# Mutating a nanobody against a bacterial OB-fold protein

A valine on a β-strand, with both hydrophobic and acidic neighbours, marked the binding site on this target, an OB-fold domain-containing protein from a Gammaproteobacteria bacterium. The binder was a nanobody of 124 residues. All structures and outcomes described here were computed, and none was tested by experiment.

Target sequence: MNLKPSLITFILAACFSGNVLAQYTGPTTGQMHHLKEILEDSKDEQQVRIKGYLIEKTGDETYLFESDNHVISVEIEQEDFPRQEFNETHLIEITGEVDRDKGEQPEIEVDSITIVK

Starting nanobody: QVQLVESGGGLVQAGGSLTLSCVASGRVHLIKFMGWFRQAPGKEREFVAAINWSDGSTNYADSVKGRFTISRDDAKNTVYLQMNSLKPEETAVYYCAATLLWVDPRLGEKYLYWGQGTQVTVSS

Modelled complex:
Amino acid sequence: MNLKPSLITFILAACFSGNVLAQYTGPTTGQMHHLKEILEDSKDEQQVRIKGYLIEKTGDETYLFESDNHVISVEIEQEDFPRQEFNETHLIEITGEVDRDKGEQPEIEVDSITIVK
Amino acid sequence: QVQLVESGGGLVQAGGSLTLSCVASGRVHLIKFMGWFRQAPGKEREFVAAINWSDGSTNYADSVKGRFTISRDDAKNTVYLQMNSLKPEETAVYYCAATLLWVDPRLGEKYLYWGQGTQVTVSS
Repeated sequence: MNLKPSLITFILAACFSGNVLAQYTGPTTGQMHHLKEILEDSKDEQQVRIKGYLIEKTGDETYLFESDNHVISVEIEQEDFPRQEFNETHLIEITGEVDRDKGEQPEIEVDSITIVK
Repeated sequence: QVQLVESGGGLVQAGGSLTLSCVASGRVHLIKFMGWFRQAPGKEREFVAAINWSDGSTNYADSVKGRFTISRDDAKNTVYLQMNSLKPEETAVYYCAATLLWVDPRLGEKYLYWGQGTQVTVSS
């Protein structure tokens, strides 16, 4: 006897995935604030908070960031962009860490972006 | 954004001389290095010369040392390549390039901005 009623397996997955934890984005003791000093004197993983401009996208998650006539390459994951659109004419403040693993000039791994004006 | 326009290419006999120019415009105050690269037919693009925009120091490919001179005019945002004692194997398209980063100026992949190139032909 081969009656095979369809078995509907109810898999109820309670997903809490996709929630991003809030984190403090304000000032932190020991951050560097000037790009010239970051380029010259920072150590790997040095924390930074700097104002400037994203002047060009150079790769999938890489950009040029300019502050006070100095330029550094930065990595910014899509999830770290604010929802408000901005472009190279908008002053922003970034926070992140210095990455010296990639060669001659340090880079910044960006953790947060705030549009200043 | 930086825009680069080369000029000065042409036909010259072996042993002759030629001067290339490259005018930069746009965000020129951010330039760290300007350089010259060349590509002969069927070959990879190769480094020729570069100049540090802040201190004027230079780098040359070994094959051109003593014959080529890179120089700059800050007021005109222009870099020059003086090529003397030209050889037929130096026939190529010559490209001007610029970077805004403190990187090895001999590595073409470190340059973000490129001109369209100028042909140099050295007849034997």

Residues are numbered sequentially along each chain, without an antibody numbering scheme. At the outset, that valine, target Val71, lay against binder Leu30 from CDR1 and Leu100 and Leu101 from CDR3. Each mutant was made from the working design, the best one so far, beginning with this nanobody.

## 1. W102Y/V103T

Against the target, the W102Y/V103T mutant was predicted to perform worse than the working design. Binder Tyr102 kept the tryptophan's backbone hydrogen bond to target Gln105, packed against target Leu39 and Gln105, and hydrogen-bonded to target His70. Binder Thr103 only grazed the target. Meanwhile, binder Leu101 lost its packing on target Leu64 and Gln105, which may have outweighed the gains.

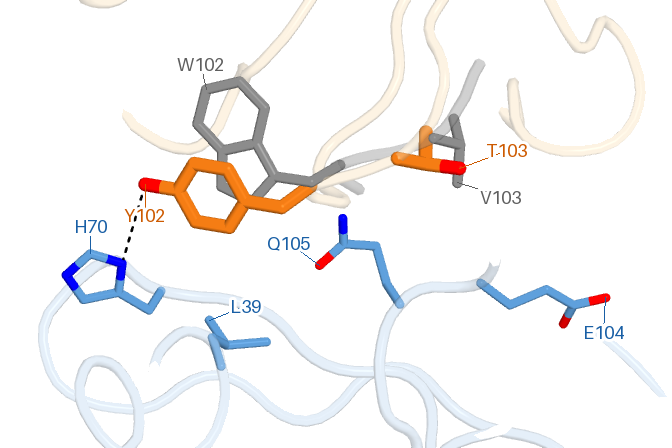
W102Y/V103T, with old side chains in gray, new ones in orange, and target Leu39, His70, Glu104 and Gln105 in blue. Only one of the repeated predictions is pictured each time, with dashes for its possible hydrogen bonds; the text counts only contacts that most of the models share.

## 2. L101F/G108E/K110W

In the L101F/G108E/K110W mutant, predicted recognition of the target improved over the working design. Binder Phe101 lay against target Leu64, Val71 and Gln105, as the leucine had, though without its contact to target Ile72. Binder Trp110 reached target Gln105, whereas the lysine had found no lasting partner, and binder position 108 remained unengaged. Added aromatic surface plausibly offset the loss of binder Trp102's backbone hydrogen bond. All three mutations were carried forward.

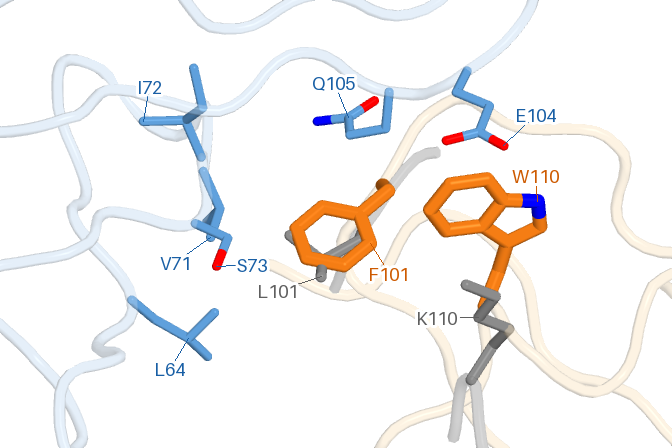
L101F/K110W beside target Leu64, Val71, Ile72 and Gln105.

## 3. L30Y/K32Y/Y113N

Compared with the working design, the binder carrying L30Y/K32Y/Y113N showed a large loss of predicted affinity. It could not be placed reliably on the target. Previously, binder Leu30 had packed against target Glu66, Asn69 and Val71, binder Lys32 had hydrogen-bonded to the backbone of target Asn69, and binder Tyr113 to target Glu56. Disturbing both loops together may have removed too much support.

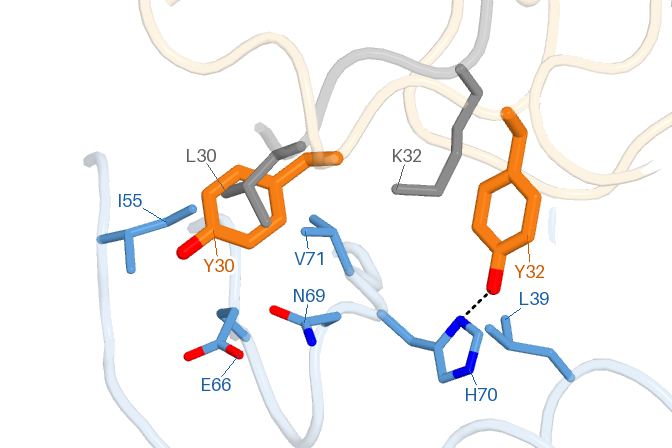
L30Y/K32Y near target Glu66, Asn69, His70 and Val71.

## 4. K32R/L100D/L112S

K32R/L100D/L112S was predicted to render the binder far less potent at binding than the working design. No dependable pose emerged. Binder Leu100 and Leu112 had covered target Val71 and Leu64 respectively, and a charged aspartate and a small polar serine probably suited that hydrophobic surface poorly. The effect of K32R could not be separated out.

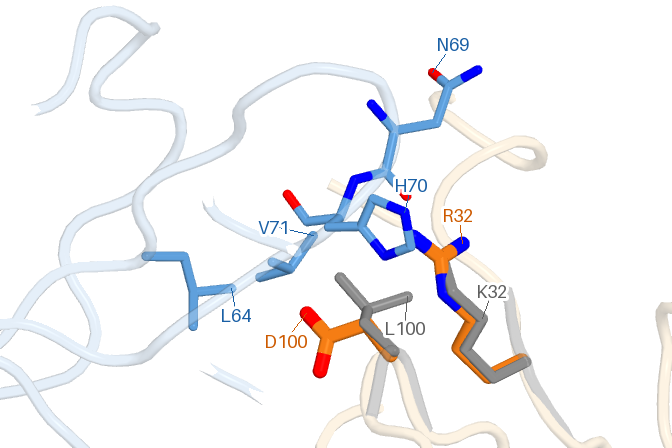
K32R/L100D laid onto the earlier design's pose, with target Leu64, Asn69, His70 and Val71.

## 5. E108S/W110E

The E108S/W110E mutant performed far worse against the target than the working design in the predictions. Binder Glu110 lost the tryptophan's packing on target Gln105, while binder position 108 still made no stable contact. Trading a broad ring for a negative charge near target Glu104 was a likely cost, and a new salt bridge from binder Arg27 to target Glu66 did not compensate.

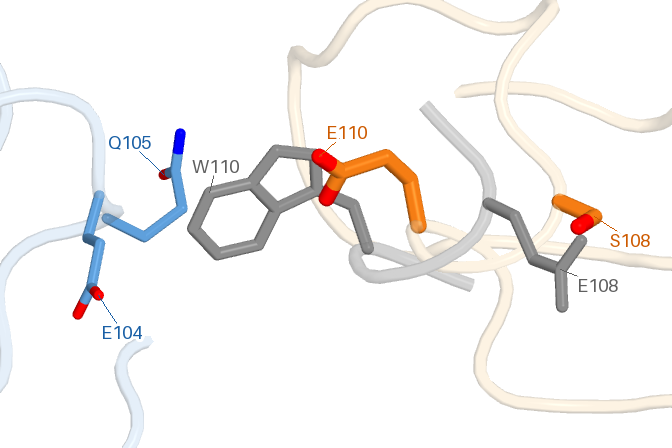
E108S/W110E with target Glu104 and Gln105.

## 6. R27L/F101M/Y113M

With R27L/F101M/Y113M, modelled recognition of the target was much poorer than in the working design. The binder's placement was uncertain, leaving only the old contacts to interpret. Binder Arg27 had rested on target Ile55, and binder Phe101 on target Leu64, Val71 and Gln105. Methionine also lacks the hydroxyl that let binder Tyr113 bond to target Glu56, so any of the mutations could have contributed.

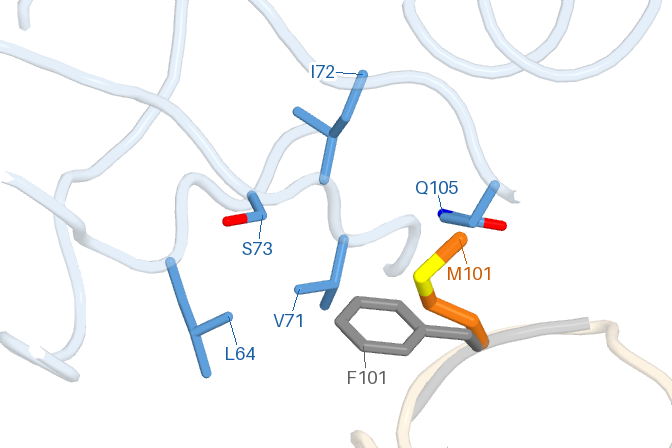
F101M superimposed on the earlier design's pose, near target Leu64, Val71, Ile72 and Gln105.

## 7. L100F/L107V

Relative to the working design, the binder carrying L100F/L107V showed a gain in predicted affinity. Binder Leu100 had touched target Val71, and the phenylalanine extended that packing to target Leu64. Neither side chain at binder position 107 engaged the target steadily. Fuller coverage of the hydrophobic patch was the likelier explanation, although the mutations were not tried separately. Both were retained.

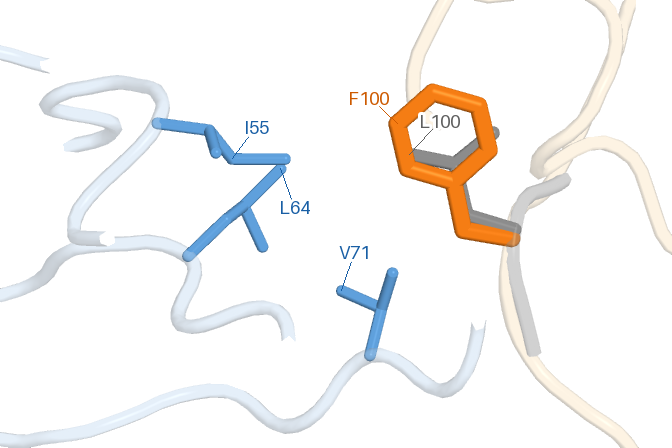
L100F alongside target Ile55, Leu64 and Val71.

## 8. R27V/H29Y/L112Y

R27V/H29Y/L112Y was computed to make the nanobody a much weaker binder than the working design. Binder Val27 gave up the arginine's contact with target Ile55, and binder Tyr29, like the histidine, only brushed target Asn69. Binder Tyr112 kept target Leu64 and added target Thr58. Elsewhere, binder Phe100 reached target Ile55, while binder Phe101 lost the contact it had by then formed with target Ile72. Removing a positive charge beside an acidic surface may have hurt.

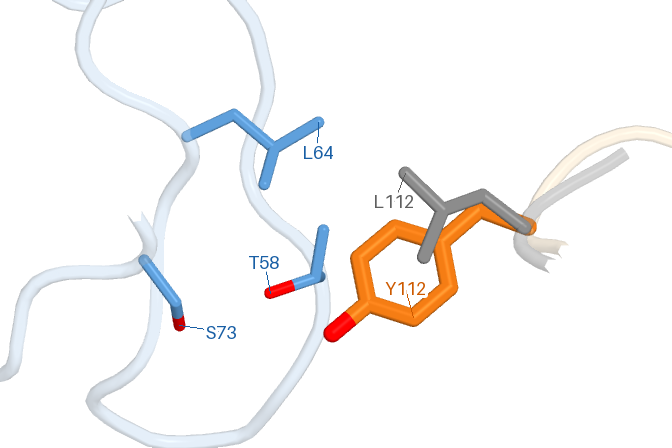
L112Y with target Thr58, Leu64 and Ser73.

## 9. R27G/F101L

Against the target, the R27G/F101L mutant was predicted to fare far worse than the working design. Binder Gly27 had no side chain to offer target Ile55, although binder Phe100 picked up that contact. Binder positions 100 and 101 both left target Leu64, and binder Trp110 left target Gln105. Binder Trp102 regained its backbone hydrogen bond, but binder Asp104 came close to target Glu104. Thinner packing and charge repulsion were both plausible causes.

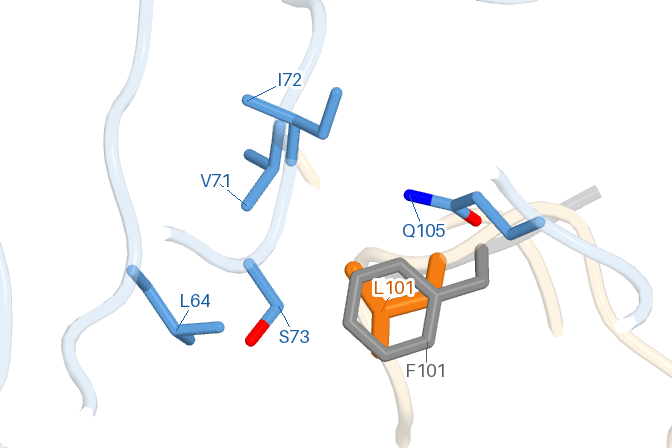
F101L among target Leu64, Val71, Ile72 and Gln105.

## 10. W102G/V103G

In the W102G/V103G mutant, computed recognition of the target was better than in the working design. Binder Trp102 and Val103 had only skimmed target Gln105. Afterwards, binder Gly102 made a backbone hydrogen bond to that glutamine, and binder Gly103 had no persistent contact. Glycine's flexibility may have let the loop settle into a better bonding geometry, even though packing lapsed between binder Phe101 and target Val71 and between binder Leu112 and target Leu64. Both glycines joined the working design.

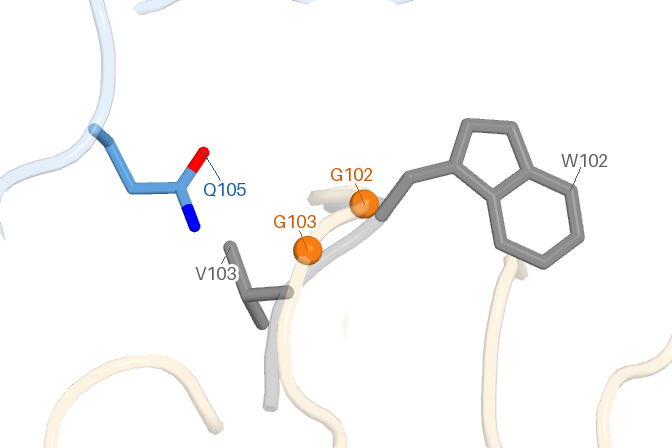
W102G/V103G next to target Gln105.

## 11. L30S/L112W

Compared with the working design, the L30S/L112W binder showed a steep drop in predicted affinity. Binder Ser30 exchanged the leucine's packing on target Glu66, Asn69 and Val71 for a hydrogen bond to that glutamate. Binder Trp112 packed against target Thr58 and Leu64, where the leucine had hardly touched, and binder Arg27 gained a salt bridge to target Glu66. These additions apparently could not replace the leucine's packing at binder position 30 or binder Phe101's lost contact with target Ile72.

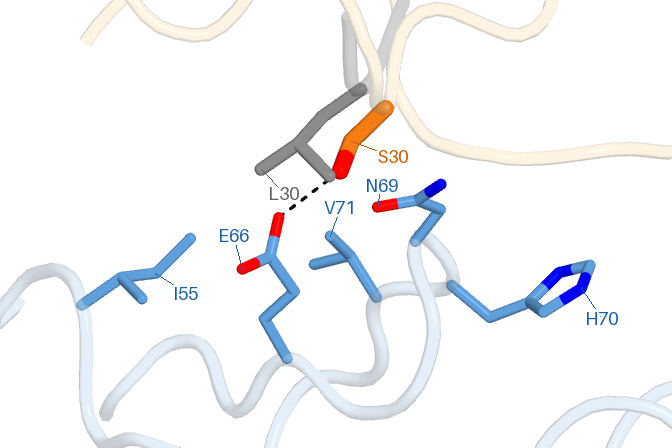
L30S near target Glu66, Asn69 and Val71.

## 12. H29N/F101V/Y113W

H29N/F101V/Y113W left the nanobody, by prediction, far less potent at binding than the working design. No trustworthy arrangement of the complex was found. Valine was probably too short to span target Leu64, Ile72 and Gln105 as binder Phe101 had, and tryptophan may not have reproduced binder Tyr113's hydrogen bond to target Glu56. Binder His29 had made only marginal contact.

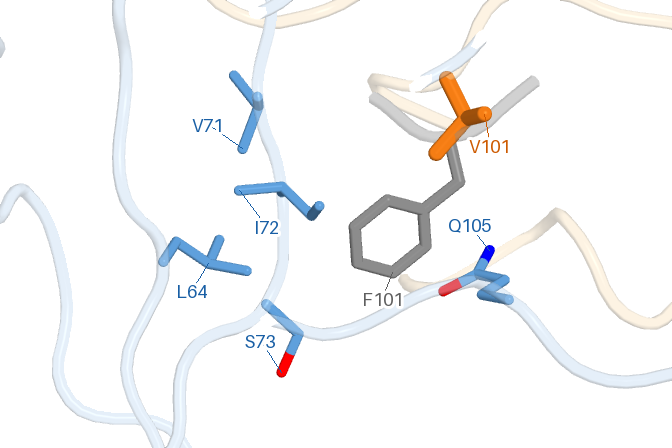
F101V with target Leu64, Val71, Ile72 and Gln105.

## 13. L30K/K32R

The L30K/K32R mutant was modelled as performing far worse against the target than the working design. Its pose remained unresolved. Binder Lys32 had by now been hydrogen-bonding to target His70, a geometry that arginine might not match. Lysine at binder position 30 introduced a charge where leucine had covered target Val71, and the nearby acid, target Glu66, was evidently not enough to rescue the pair.

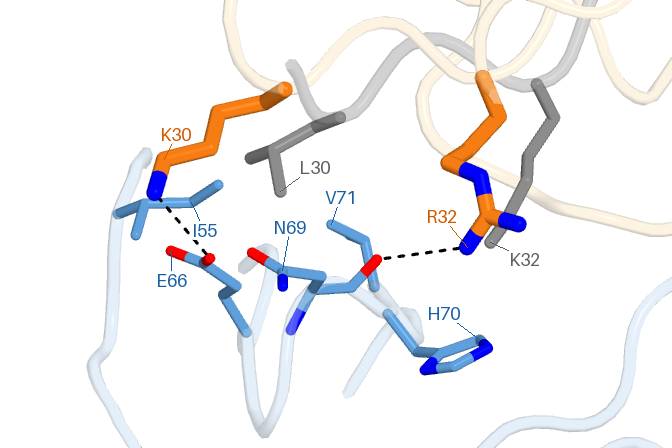
L30K/K32R beside target Glu66, Asn69, His70 and Val71.

## 14. R27F/L30F

In the R27F/L30F mutant, predicted recognition fell far below that of the working design. Binder Phe30 kept the leucine's partners and added target Ile55, which binder Phe27 scarcely reached although the arginine had packed there. The contacts did not readily explain so large a decline, though loss of the arginine's charge may have played a part.

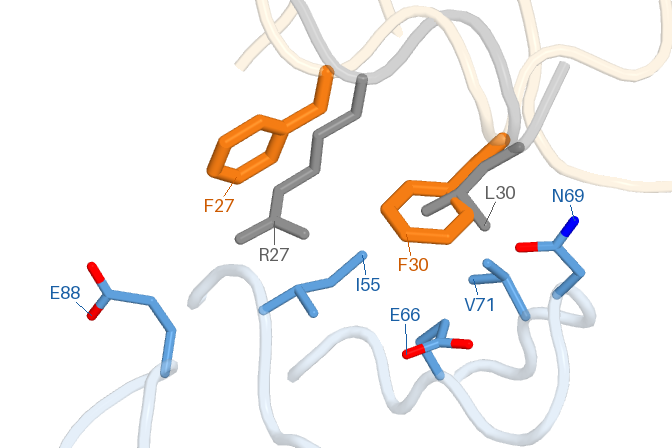
R27F/L30F with target Ile55, Glu66, Asn69, Val71 and Glu88.

## 15. H29F/F100L/W110Y

Next to the working design, the binder carrying H29F/F100L/W110Y showed a large loss of computed affinity. Binder Leu100 held target Val71 but lost target Leu64. Binder Tyr110 kept target Gln105, replacing the tryptophan's packing on target Gly103 and Glu104 with a hydrogen bond to that glycine's backbone. The smaller side chains may have cost more than was gained elsewhere, including binder Phe29's firmer contact with target Asn69.

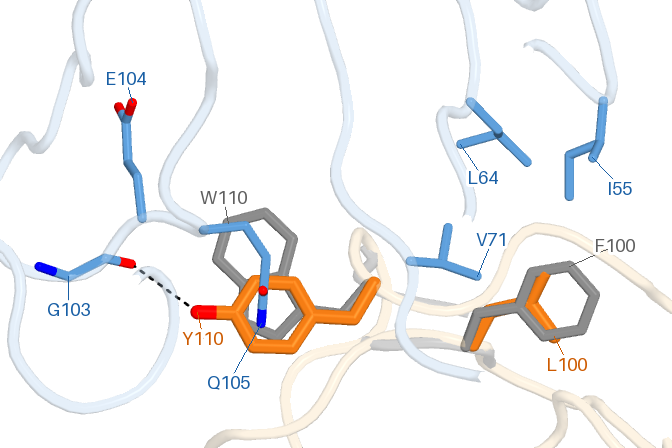
F100L/W110Y near target Leu64, Val71, Gly103, Glu104 and Gln105.

## 16. L30R/F101M

L30R/F101M was predicted to make binding much weaker than in the working design. The mutant had no well-defined position on the target. Arginine brought charge and length to the spot where binder Leu30 had packed, while flexible methionine replaced binder Phe101's flat ring against target Leu64, Ile72 and Gln105. Either could have loosened the fit.

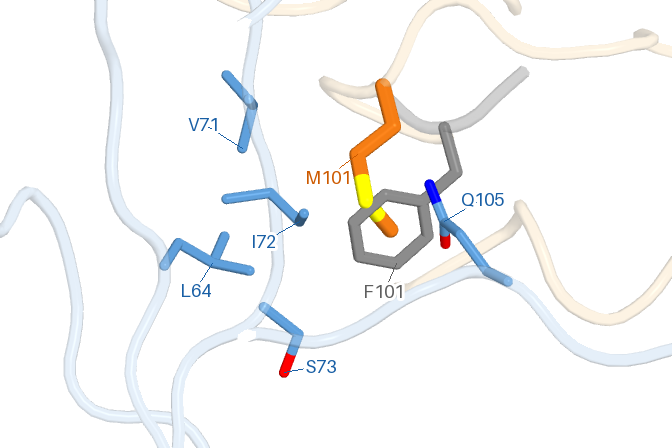
F101M alongside target Leu64, Val71, Ile72 and Gln105.

## 17. F100Y/F101L

Against the target, the F100Y/F101L mutant had a poorer predicted performance than the working design. Binder Tyr100 retained target Leu64 and Val71 and added target Ile55. Binder Leu101 kept target Ile72 and gained target Val71, but lost the phenylalanine's contacts with target Leu64 and Gln105. The leucine's shorter reach, or a polar hydroxyl on the hydrophobic patch, might account for the decline.

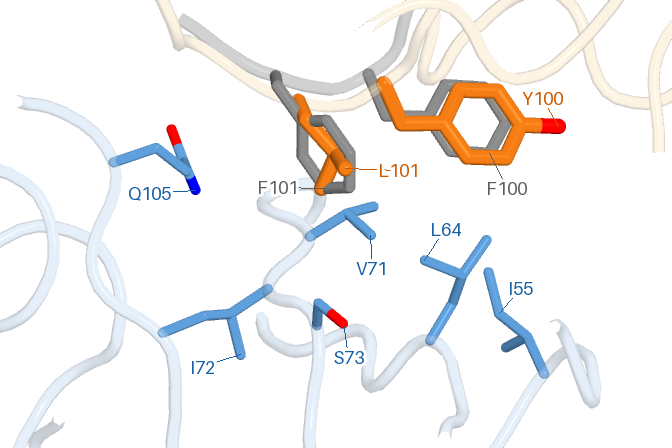
F100Y/F101L among target Ile55, Leu64, Val71, Ile72 and Gln105.

## 18. F101L/L112I/Y113R

With F101L/L112I/Y113R, modelled recognition of the target was far poorer than in the working design. No reliable complex was obtained. Arginine could in principle pair with target Glu56, but it lacks the ring that binder Tyr113 had laid against that residue. The ring of binder Phe101 disappeared too, and the combined loss probably mattered more than the change at the lightly engaged binder Leu112.

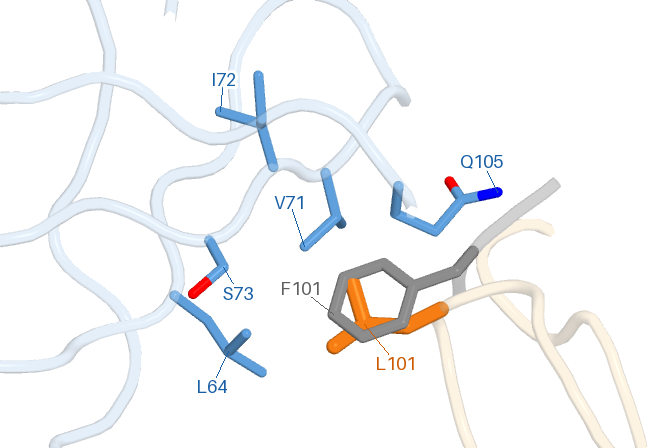
F101L with target Leu64, Val71, Ile72, Ser73 and Gln105.

## The final design

The best design was mutant 10, which carried L100F/L101F/W102G/V103G/L107V/G108E/K110W relative to the start. It was predicted to be far better than the starting nanobody, and its interface was modelled with confidence.

Final nanobody: QVQLVESGGGLVQAGGSLTLSCVASGRVHLIKFMGWFRQAPGKEREFVAAINWSDGSTNYADSVKGRFTISRDDAKNTVYLQMNSLKPEETAVYYCAATFFGGDPRVEEWYLYWGQGTQVTVSS

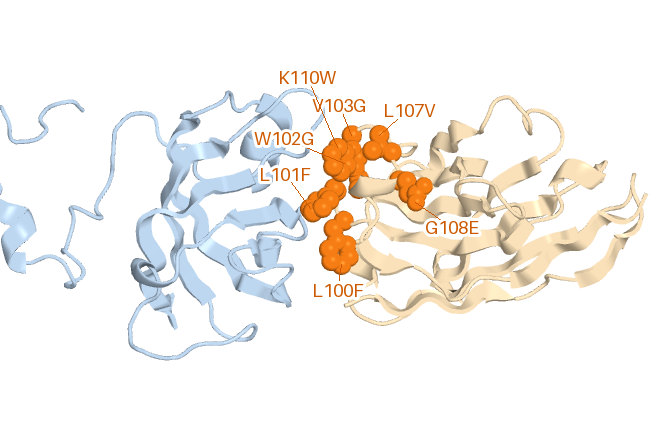
The whole final complex, with the target in pale blue, the binder in pale orange and the side chains that differ from the start as orange spheres.

## What this target wants from a binder

The predictions favored aromatic CDR3 side chains over the target's hydrophobic strands, with binder Phe100 on target Leu64 and Val71 and binder Phe101 on target Leu64, Ile72 and Gln105. At the neighbouring target loop, they favored the broad ring of binder Trp110 across target Gly103, Glu104 and Gln105. They also favored glycines at binder positions 102 and 103, the first making a backbone hydrogen bond to target Gln105. Because every mutant combined several mutations, these preferences for individual positions remain inferences.

Around that core, the predictions favored keeping the original residues. In CDR1, binder Arg27 lay on target Ile55, the medium-sized hydrophobic binder Leu30 on target Glu66, Asn69 and Val71, and binder Lys32 hydrogen-bonded to target His70. Target Glu56 was held by binder Tyr113 and by a backbone hydrogen bond with binder Gln1 in the framework.

The predictions disfavored every mutant that replaced binder Arg27, Leu30, Lys32 or Tyr113, and those with smaller or charged side chains at binder positions 100, 101 and 110. Larger rings at binder position 112 and new peripheral salt bridges added contacts, but did not rescue mutants that had given up established packing.